# Mutating an antibody Fv against a CdiI immunity protein

The target is a CdiI immunity protein domain-containing protein from Calidithermus. Its site spans helices and loops, combining a hydrophobic patch, an acidic stretch and a cluster of arginines. All structures and binding outcomes here come from computation, not experiment.

Target sequence: MDKTEFPLFHSFVTTWFSEGMDFSELDSVADEMAHSVRQQTKKDFLREVELMLEARDWKTVGEFVKEHGRRRLSPERLEQMLLTIKKHLEIGIRNHENIFGLD

Starting Fv: VH: EVQLVESGGGLVKPGGSLKLSCAASGFNISEKNMSWVRQSPEKRLEWVAEVGGFGEDKYYPDTLTGRFTISRDNAKNTLYLEMTSLRSEDTAMYYCASLSFRVSYWGQGTLVTVSA VL: DIVMTQSPSSLAVSVGEKVTMSCRSSQSLENPLFVHAVLAWFQQKPGQSPKMLIYWASKRASGVPDRFTGSGSGTDFTLTISSVQAEDLAVYYCKQAVKGRTFGGGTKLEIK

Predicted structure:
């Protein structure tokens, strides 16, 4: 798993999780992110998240999060994290489309 | 009510060692990142150590590597800082902290004085 | 490492006056996933431990009065107190958490 192929996930884990964020704060962090970034960035990050969820290679994702986010998460927590990010990105994408139309 | 209570500070000669403790109550330190932050007599704040809540990864600034060791005992809800090869510049108030991006809990601090 | 520089080092004002203090980072604190820079402001009253005032450059922490406002982006950040109160006597610190954790040197606010 290469940070050049997953640059947005790399940015997420290096900043938010390495800051000492509690896992319980993930939902609010993902919500703030999804309402802050540009539409194309949300779509690009959603693509990264969907690739990881489809592959289900939790060992590889876990090592990436440990290396860049300084967190050791179980496969269950890794999946829960990605599903939470996905949920908020999808909401943010739809909200943008409702306000500004498809782009 | 969240409380963090540090202990173990005192006067020590250069080259000496101390082990600080931080007892937490009102919340469970399991799964939370816990930190030590020190404040010099000149009031400068410096992060000195952190340990992850889910993993056993420990983090130190480069200037302190090899001299300070952070550890935790989740069963006792307690955080520790082992300090060795102490120098006069390590004189500071040492705070135990639970820091997230929008919430911070700090103890009252324990004073470490390193003097000949 | 990211260096955080605060100015002024100290200032004295009367109750009711507006105060601004600045914090500059040696590197940008922006992140492509967030519009808010990862910068916090802390208040430390005499004899007390630090208390968070502002996170993400401009968001007030819980219980922080409206007179405290954080602003700025990139490398330049400002804490403003719109009408200083006697209880605001403290040292104010900025902190980055983009790469490790670095505090500024502090700005001491005194009341005339």

Numbering is sequential along each chain rather than by an antibody scheme. Antibody residues are labelled heavy or light, and all others belong to the target. Each mutant is built on and compared with the reference, the best design so far.

## Heavy Asn33Asp, heavy Arg102Lys and light Tyr55His

This mutant is predicted to bind better and becomes the reference. In CDR-H1, heavy Asn33 only rests against Gly20. Aspartate also packs against Met21, hydrogen-bonds to its backbone and forms a salt bridge with Arg71.

Heavy Lys102 trades the arginine's salt bridge with Glu25 for packing and a backbone hydrogen bond, while light 55 has no steady contact either way. Charge pairing with Arg71 is a plausible benefit, though not isolated.

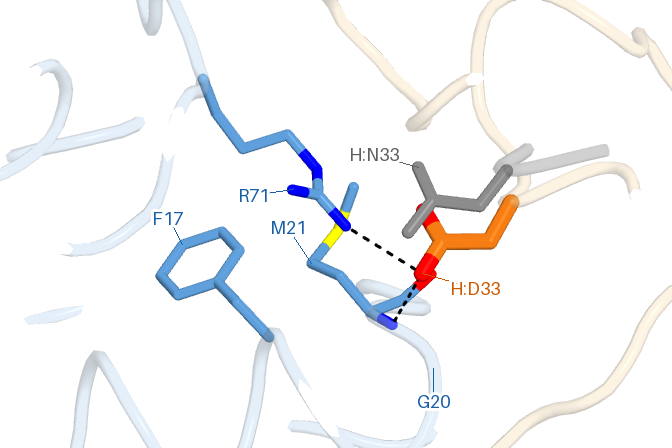
Heavy Asn33Asp near Gly20, Met21 and Arg71, with the old side chain gray, the new one orange and target residues blue. In every panel, a dashed line is a polar contact in that particular model; the text follows the consensus of the predictions, so the two can differ.

## Light His36Ile

Light His36Ile is predicted to impair binding and is not kept. The CDR-L1 histidine only grazes Ser36, whereas isoleucine packs against Trp16 and Ser36. Elsewhere, heavy Asp57 loses its salt bridge with Arg70 and heavy Gly53 its hydrogen bond to Arg71, which may outweigh the added packing.

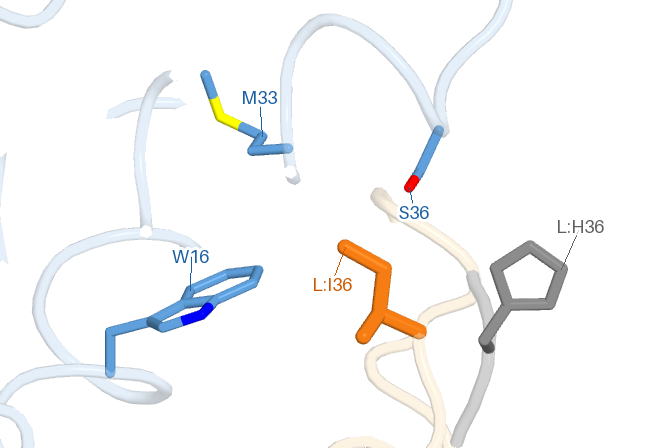
Light His36Ile near Trp16, Met33 and Ser36.

## Light Leu39Phe and light Arg101Ser

The pair leaves predicted binding about unchanged, and the reference stands. Neither side chain at light 39 steadily contacts the target. In CDR-L3, light Arg101 hydrogen-bonds to the Glu19 backbone, and serine also bonds to Glu19, perhaps making an even exchange.

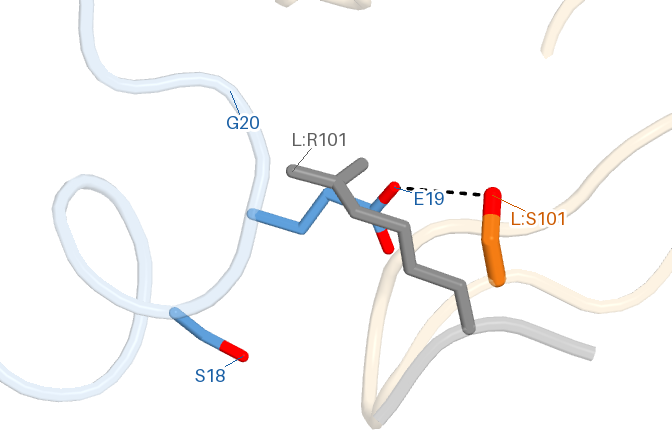
Light Arg101Ser beside Ser18, Glu19 and Gly20.

## Heavy Phe54Leu, heavy Ser100Ala and light Ala97Ser

These mutations are predicted to destabilize the complex greatly and are dropped. Heavy Phe54 in CDR-H2 lies against Met21, Phe23, Leu73 and Arg77, but leucine reaches only the last two. Heavy Ala100 lacks the hydroxyl that bonded to Glu25. Light Ser97 keeps a backbone bond to Ser18 but loses packing on Glu19. Any of these losses could contribute.

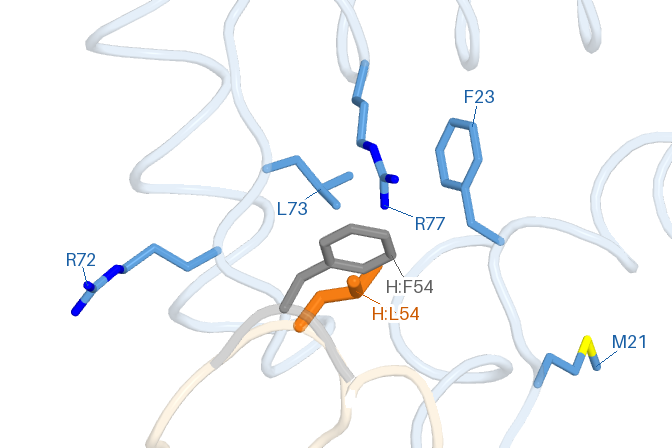
Heavy Phe54Leu among Met21, Phe23, Leu73 and Arg77.

## Heavy Gly53Ser, light Leu33Phe and light Val38Ile

This mutant is far inferior by the score, so the reference stays. Light Leu33 nestles among Leu8, Ser11, Phe12, Met33 and Phe45. Phenylalanine retains only Leu8 and Ser11, suggesting that the ring fits poorly from this position. Heavy Ser53 loses glycine's backbone bond to Arg71, while light Ile38 lies against Glu19 as valine does.

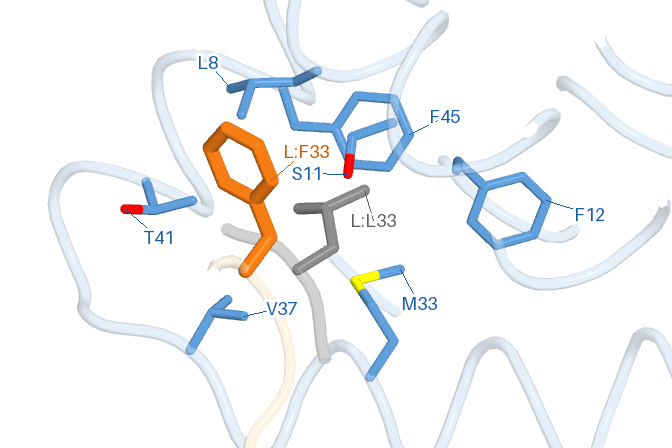
Light Leu33Phe with Leu8, Ser11, Phe12, Met33 and Phe45.

## Heavy Lys32Leu, light Phe34Leu and light Trp56Tyr

The combination is predicted to bind far worse and is discarded. It cannot be placed reliably on the target, so its contacts are unknown. In the reference, heavy Lys32 forms a salt bridge with Asp22, light Phe34 meets Phe12, Thr15, Val29 and Met33, and light Trp56 covers Glu32 and Met33. Removing a charge while shrinking two aromatics may take away too much support.

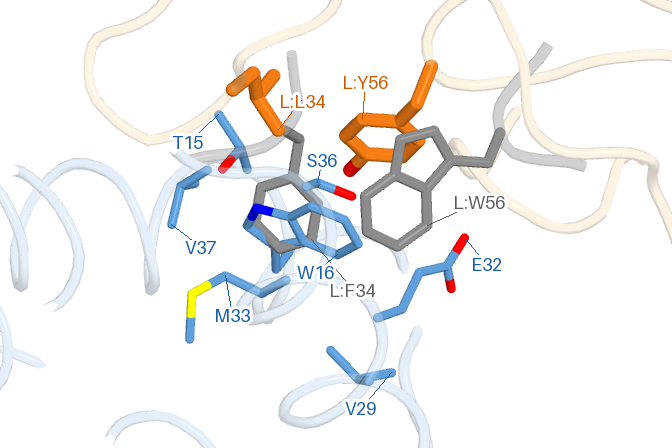
Light Phe34Leu and light Trp56Tyr near Thr15, Val29, Glu32 and Met33.

## Light Gly100Tyr

Light Gly100Tyr is predicted to impair binding severely, and glycine stays. Neither residue steadily touches the target, so direct contacts do not explain the result. Heavy Asp33 loses packing on Met21 and heavy Asp57 its bridge to Arg70. CDR-L3 may need glycine's small size or backbone freedom.

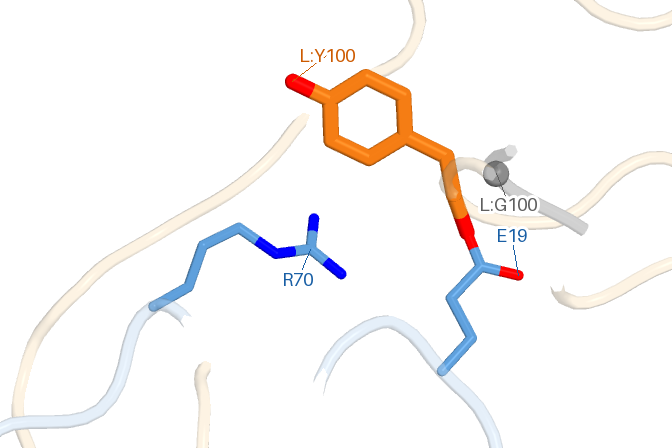
Light Gly100Tyr with Glu19 and Arg70.

## Heavy Ser100Asn, heavy Val103Lys and light Arg101Tyr

This mutant is predicted to bind worse and is set aside. Heavy Asn100 keeps the Glu25 hydrogen bond and adds one to the Gly20 backbone. Heavy Lys103 loses valine's faint contact with Glu25, and light Tyr101 bonds to the backbone of Ser18 instead of Glu19. The cost may lie in CDR-H1, where several contacts disappear, including heavy Glu31's salt bridge with Arg77.

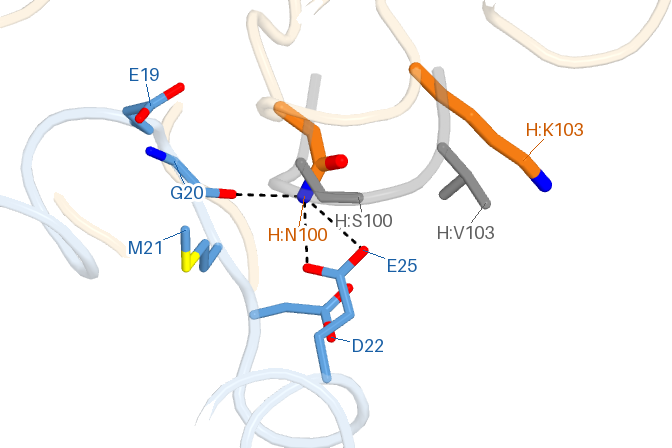
Heavy Ser100Asn and heavy Val103Lys near Gly20, Asp22 and Glu25.

## Heavy Glu31Val and light Val38Asn

By the score this pair is far inferior, and neither mutation is kept. Heavy Val31 cannot pair with Arg77 as glutamate does and merely brushes Asp22. Light Asn38 keeps the packing on Glu19 and adds a hydrogen bond. That apparently fails to offset the missing bridge and heavy Asp33's lost contacts with Met21.

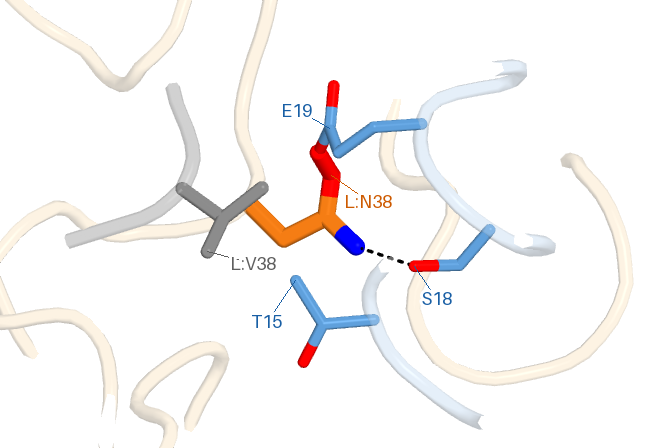
Light Val38Asn beside Thr15, Ser18 and Glu19.

## Light Pro32Tyr and light Phe34Lys

Together these are predicted to destabilize the complex, leaving the reference in place. Light Tyr32 settles against Thr14, replacing proline's glancing contacts. Light Lys34 holds none of phenylalanine's contacts with Phe12, Thr15, Val29 and Met33. A charge probably suits this largely nonpolar surface poorly, though losing proline may also reshape the loop.

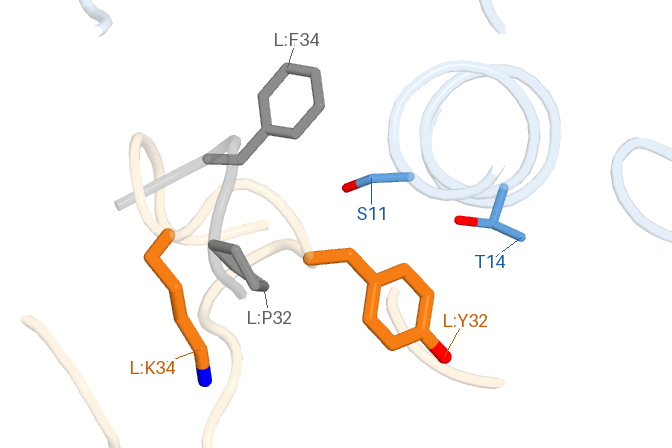
Light Phe34Lys and light Pro32Tyr near Ser11 and Thr14, with the old binder laid onto the new pose.

## Heavy Gly52Tyr and light Ala97Ser

This pair is predicted to improve binding, and both mutations enter the reference. Heavy Gly52 scarcely reaches Arg71, while tyrosine packs against Arg70 and Arg71. Aromatic rings make good partners for arginine's long chain and flat charged group. Light Ser97 keeps alanine's contacts with Ser18 and Glu19. The new packing may explain the gain, but neither mutation is tested alone.

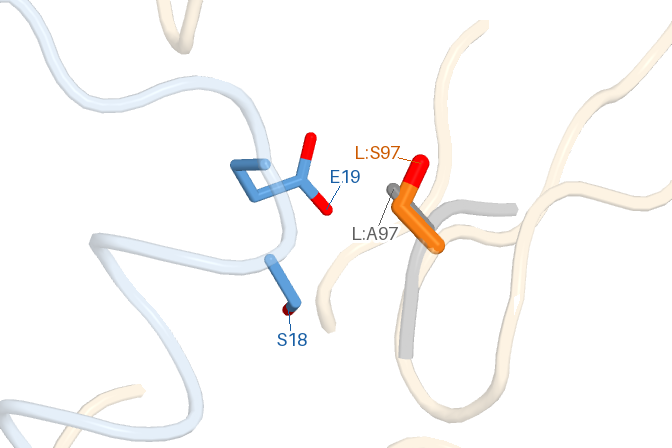
Light Ala97Ser beside Ser18 and Glu19.

## Heavy Tyr52Phe, heavy Gly53His and light Val98Arg

The mutant is inferior by the score and is dropped. Heavy Phe52 preserves the packing on Arg70 and Arg71. Heavy His53 leans on Met21, where glycine skimmed Arg71, and light Arg98 gives up a marginal contact with Ser18. These local changes explain little, although heavy Glu31 also loses its bridge to Arg77.

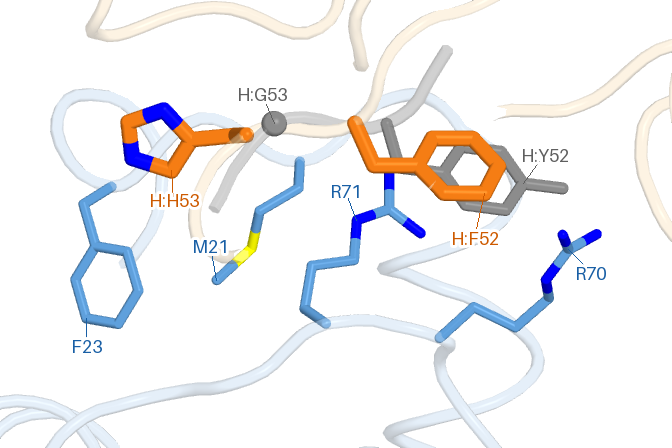
Heavy Tyr52Phe and heavy Gly53His with Met21, Phe23, Arg70 and Arg71.

## Heavy Phe54Ala and light Leu33Asp

These mutations are predicted to impair binding and are not retained. Heavy Ala54 loses all the ring's packing and the backbone bond to Arg72. Light Asp33 stays against Leu8 and hydrogen-bonds to Ser11, but leaves Phe12, Met33 and Phe45. Losing nonpolar contact on both chains is the likely cost.

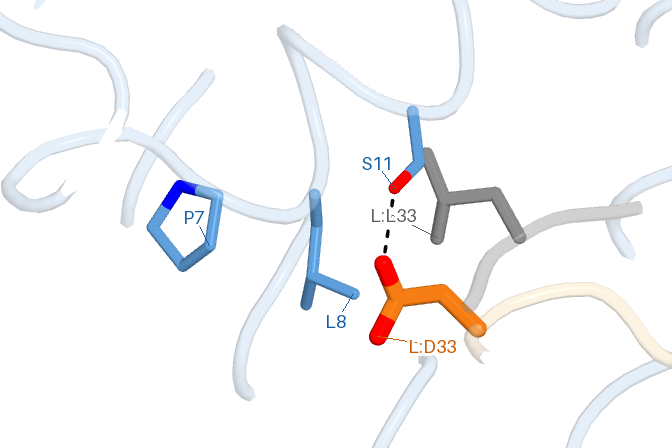
Light Leu33Asp near Pro7, Leu8 and Ser11, with the old binder overlaid on the new pose.

## Light His36Ile on the current reference

Light His36Ile is now predicted to stabilize the complex and is carried forward. Isoleucine again turns a faint Ser36 contact into packing. This time heavy Asp57 keeps its Arg70 bridge, heavy Asp33 regains packing on Met21, and heavy Phe101 shifts from Glu19 to Ser28 and Glu32. The background differs only by heavy Tyr52 and light Ser97, so the effect seems to depend on how the rest of the Fv sits.

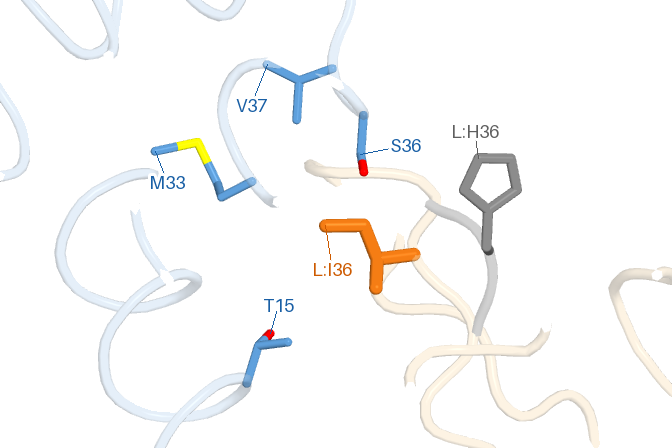
Light His36Ile with Thr15, Met33, Ser36 and Val37.

## Heavy Phe54Ile, heavy Ser100Val and light Val38Met

This mutant is predicted to bind worse, and the reference holds. Heavy Ile54 contacts Met21, Phe23 and Arg77 but loses Arg71, Leu73 and the Arg72 backbone bond. Heavy Val100 exchanges the Glu25 hydrogen bond for packing on Gly20 and Asp22. Light Met38 extends beyond Glu19 to Thr15 and Ser18, apparently without compensating.

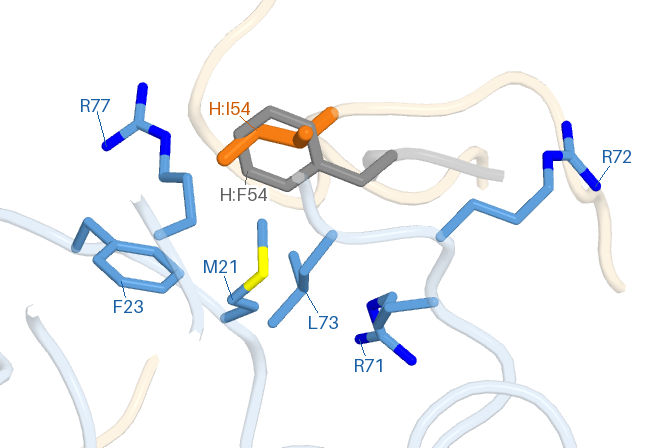
Heavy Phe54Ile among Met21, Phe23, Arg72, Leu73 and Arg77.

## Heavy Phe54Asp and light Asn31Ser

The pair is predicted to destabilize the complex strongly and is discarded. Heavy Asp54 abandons the ring's packing and only grazes Arg72, suggesting that this spot favors nonpolar bulk despite the nearby arginines. Light Ser31 keeps asparagine's hydrogen bond to Thr15, packs there and adds a bond to Ser11.

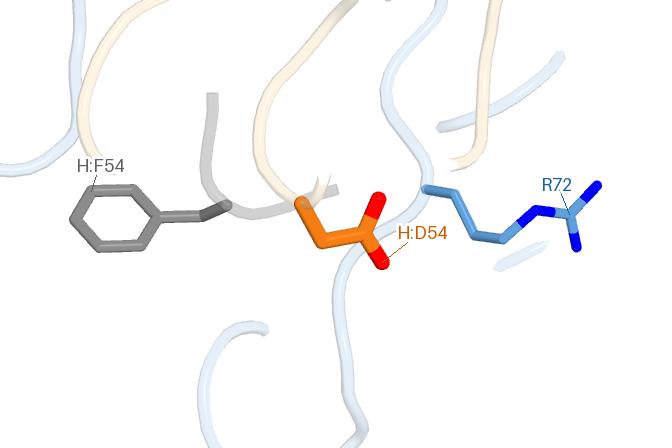
Heavy Phe54Asp near Arg72, with the old binder superimposed on the new pose.

## Light Asn31Ala and light His55Tyr

This mutant is superior by the score and becomes the reference. Light Ala31 replaces the Thr15 hydrogen bond with packing. Light Tyr55, restoring the starting framework residue, keeps the Glu32 hydrogen bond that histidine has by now acquired and also packs against that glutamate. Closer packing at either position could account for the gain.

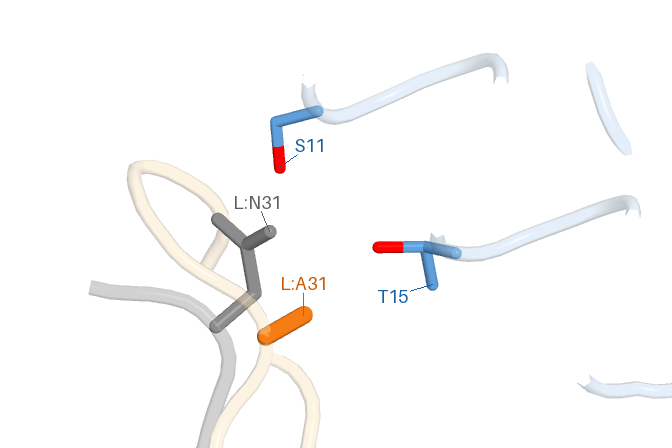
Light Asn31Ala beside Ser11 and Thr15.

## The resulting design

This last reference is the best overall and is predicted to bind far better than the start, with a confidently modelled interface. It carries heavy Asn33Asp, Gly52Tyr and Arg102Lys, and light Asn31Ala, His36Ile and Ala97Ser.

Final Fv: VH: EVQLVESGGGLVKPGGSLKLSCAASGFNISEKDMSWVRQSPEKRLEWVAEVYGFGEDKYYPDTLTGRFTISRDNAKNTLYLEMTSLRSEDTAMYYCASLSFKVSYWGQGTLVTVSA VL: DIVMTQSPSSLAVSVGEKVTMSCRSSQSLEAPLFVIAVLAWFQQKPGQSPKMLIYWASKRASGVPDRFTGSGSGTDFTLTISSVQAEDLAVYYCKQSVKGRTFGGGTKLEIK

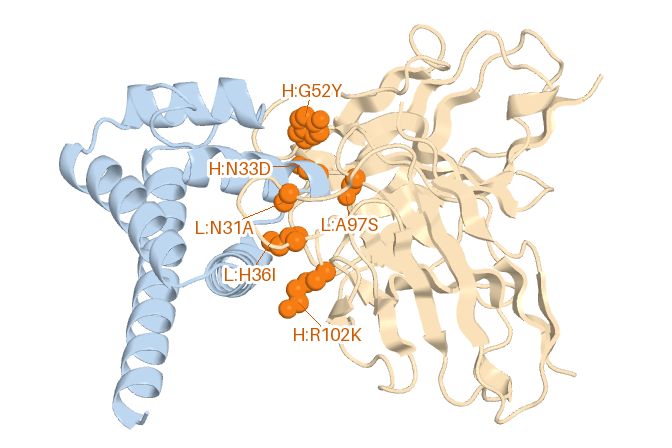
The final complex, with the target pale blue, the binder pale orange and side chains that differ from the start as orange spheres.

## What this target wants from a binder

Around the target's arginines, the predictions favor acids alongside aromatics. Heavy Glu31, Asp33 and Asp57 pair with Arg77, Arg71 and Arg70, respectively. Heavy Tyr52 lies against Arg70 and Arg71, and heavy Phe54 covers Met21, Phe23 and Leu73.

On the hydrophobic patch, they favor a nonpolar CDR-L1. In the final model, light Phe34 occupies the surface formed by Phe12, Met33 and Phe45, light Leu33 rests on Pro7 and Leu8, and light Ile36 meets Met33 and Ser36, though its benefit depends on background.

Along the acidic stretch, they favor positive charges and hydrogen-bond donors: heavy Lys32 for Asp22, heavy Ser100 for Glu25, and heavy Lys102, light Tyr55 and light Lys59 for Glu32. Heavy Phe101 and light Trp56 add aromatic packing across Val29.

The clearest change to avoid is tyrosine in place of light Gly100. With less certainty, because these changes come bundled with others, the predictions also disfavor losing the ring at heavy 54, the acid at heavy 31 or the serine at heavy 100, and placing a charge at light 33 or 34.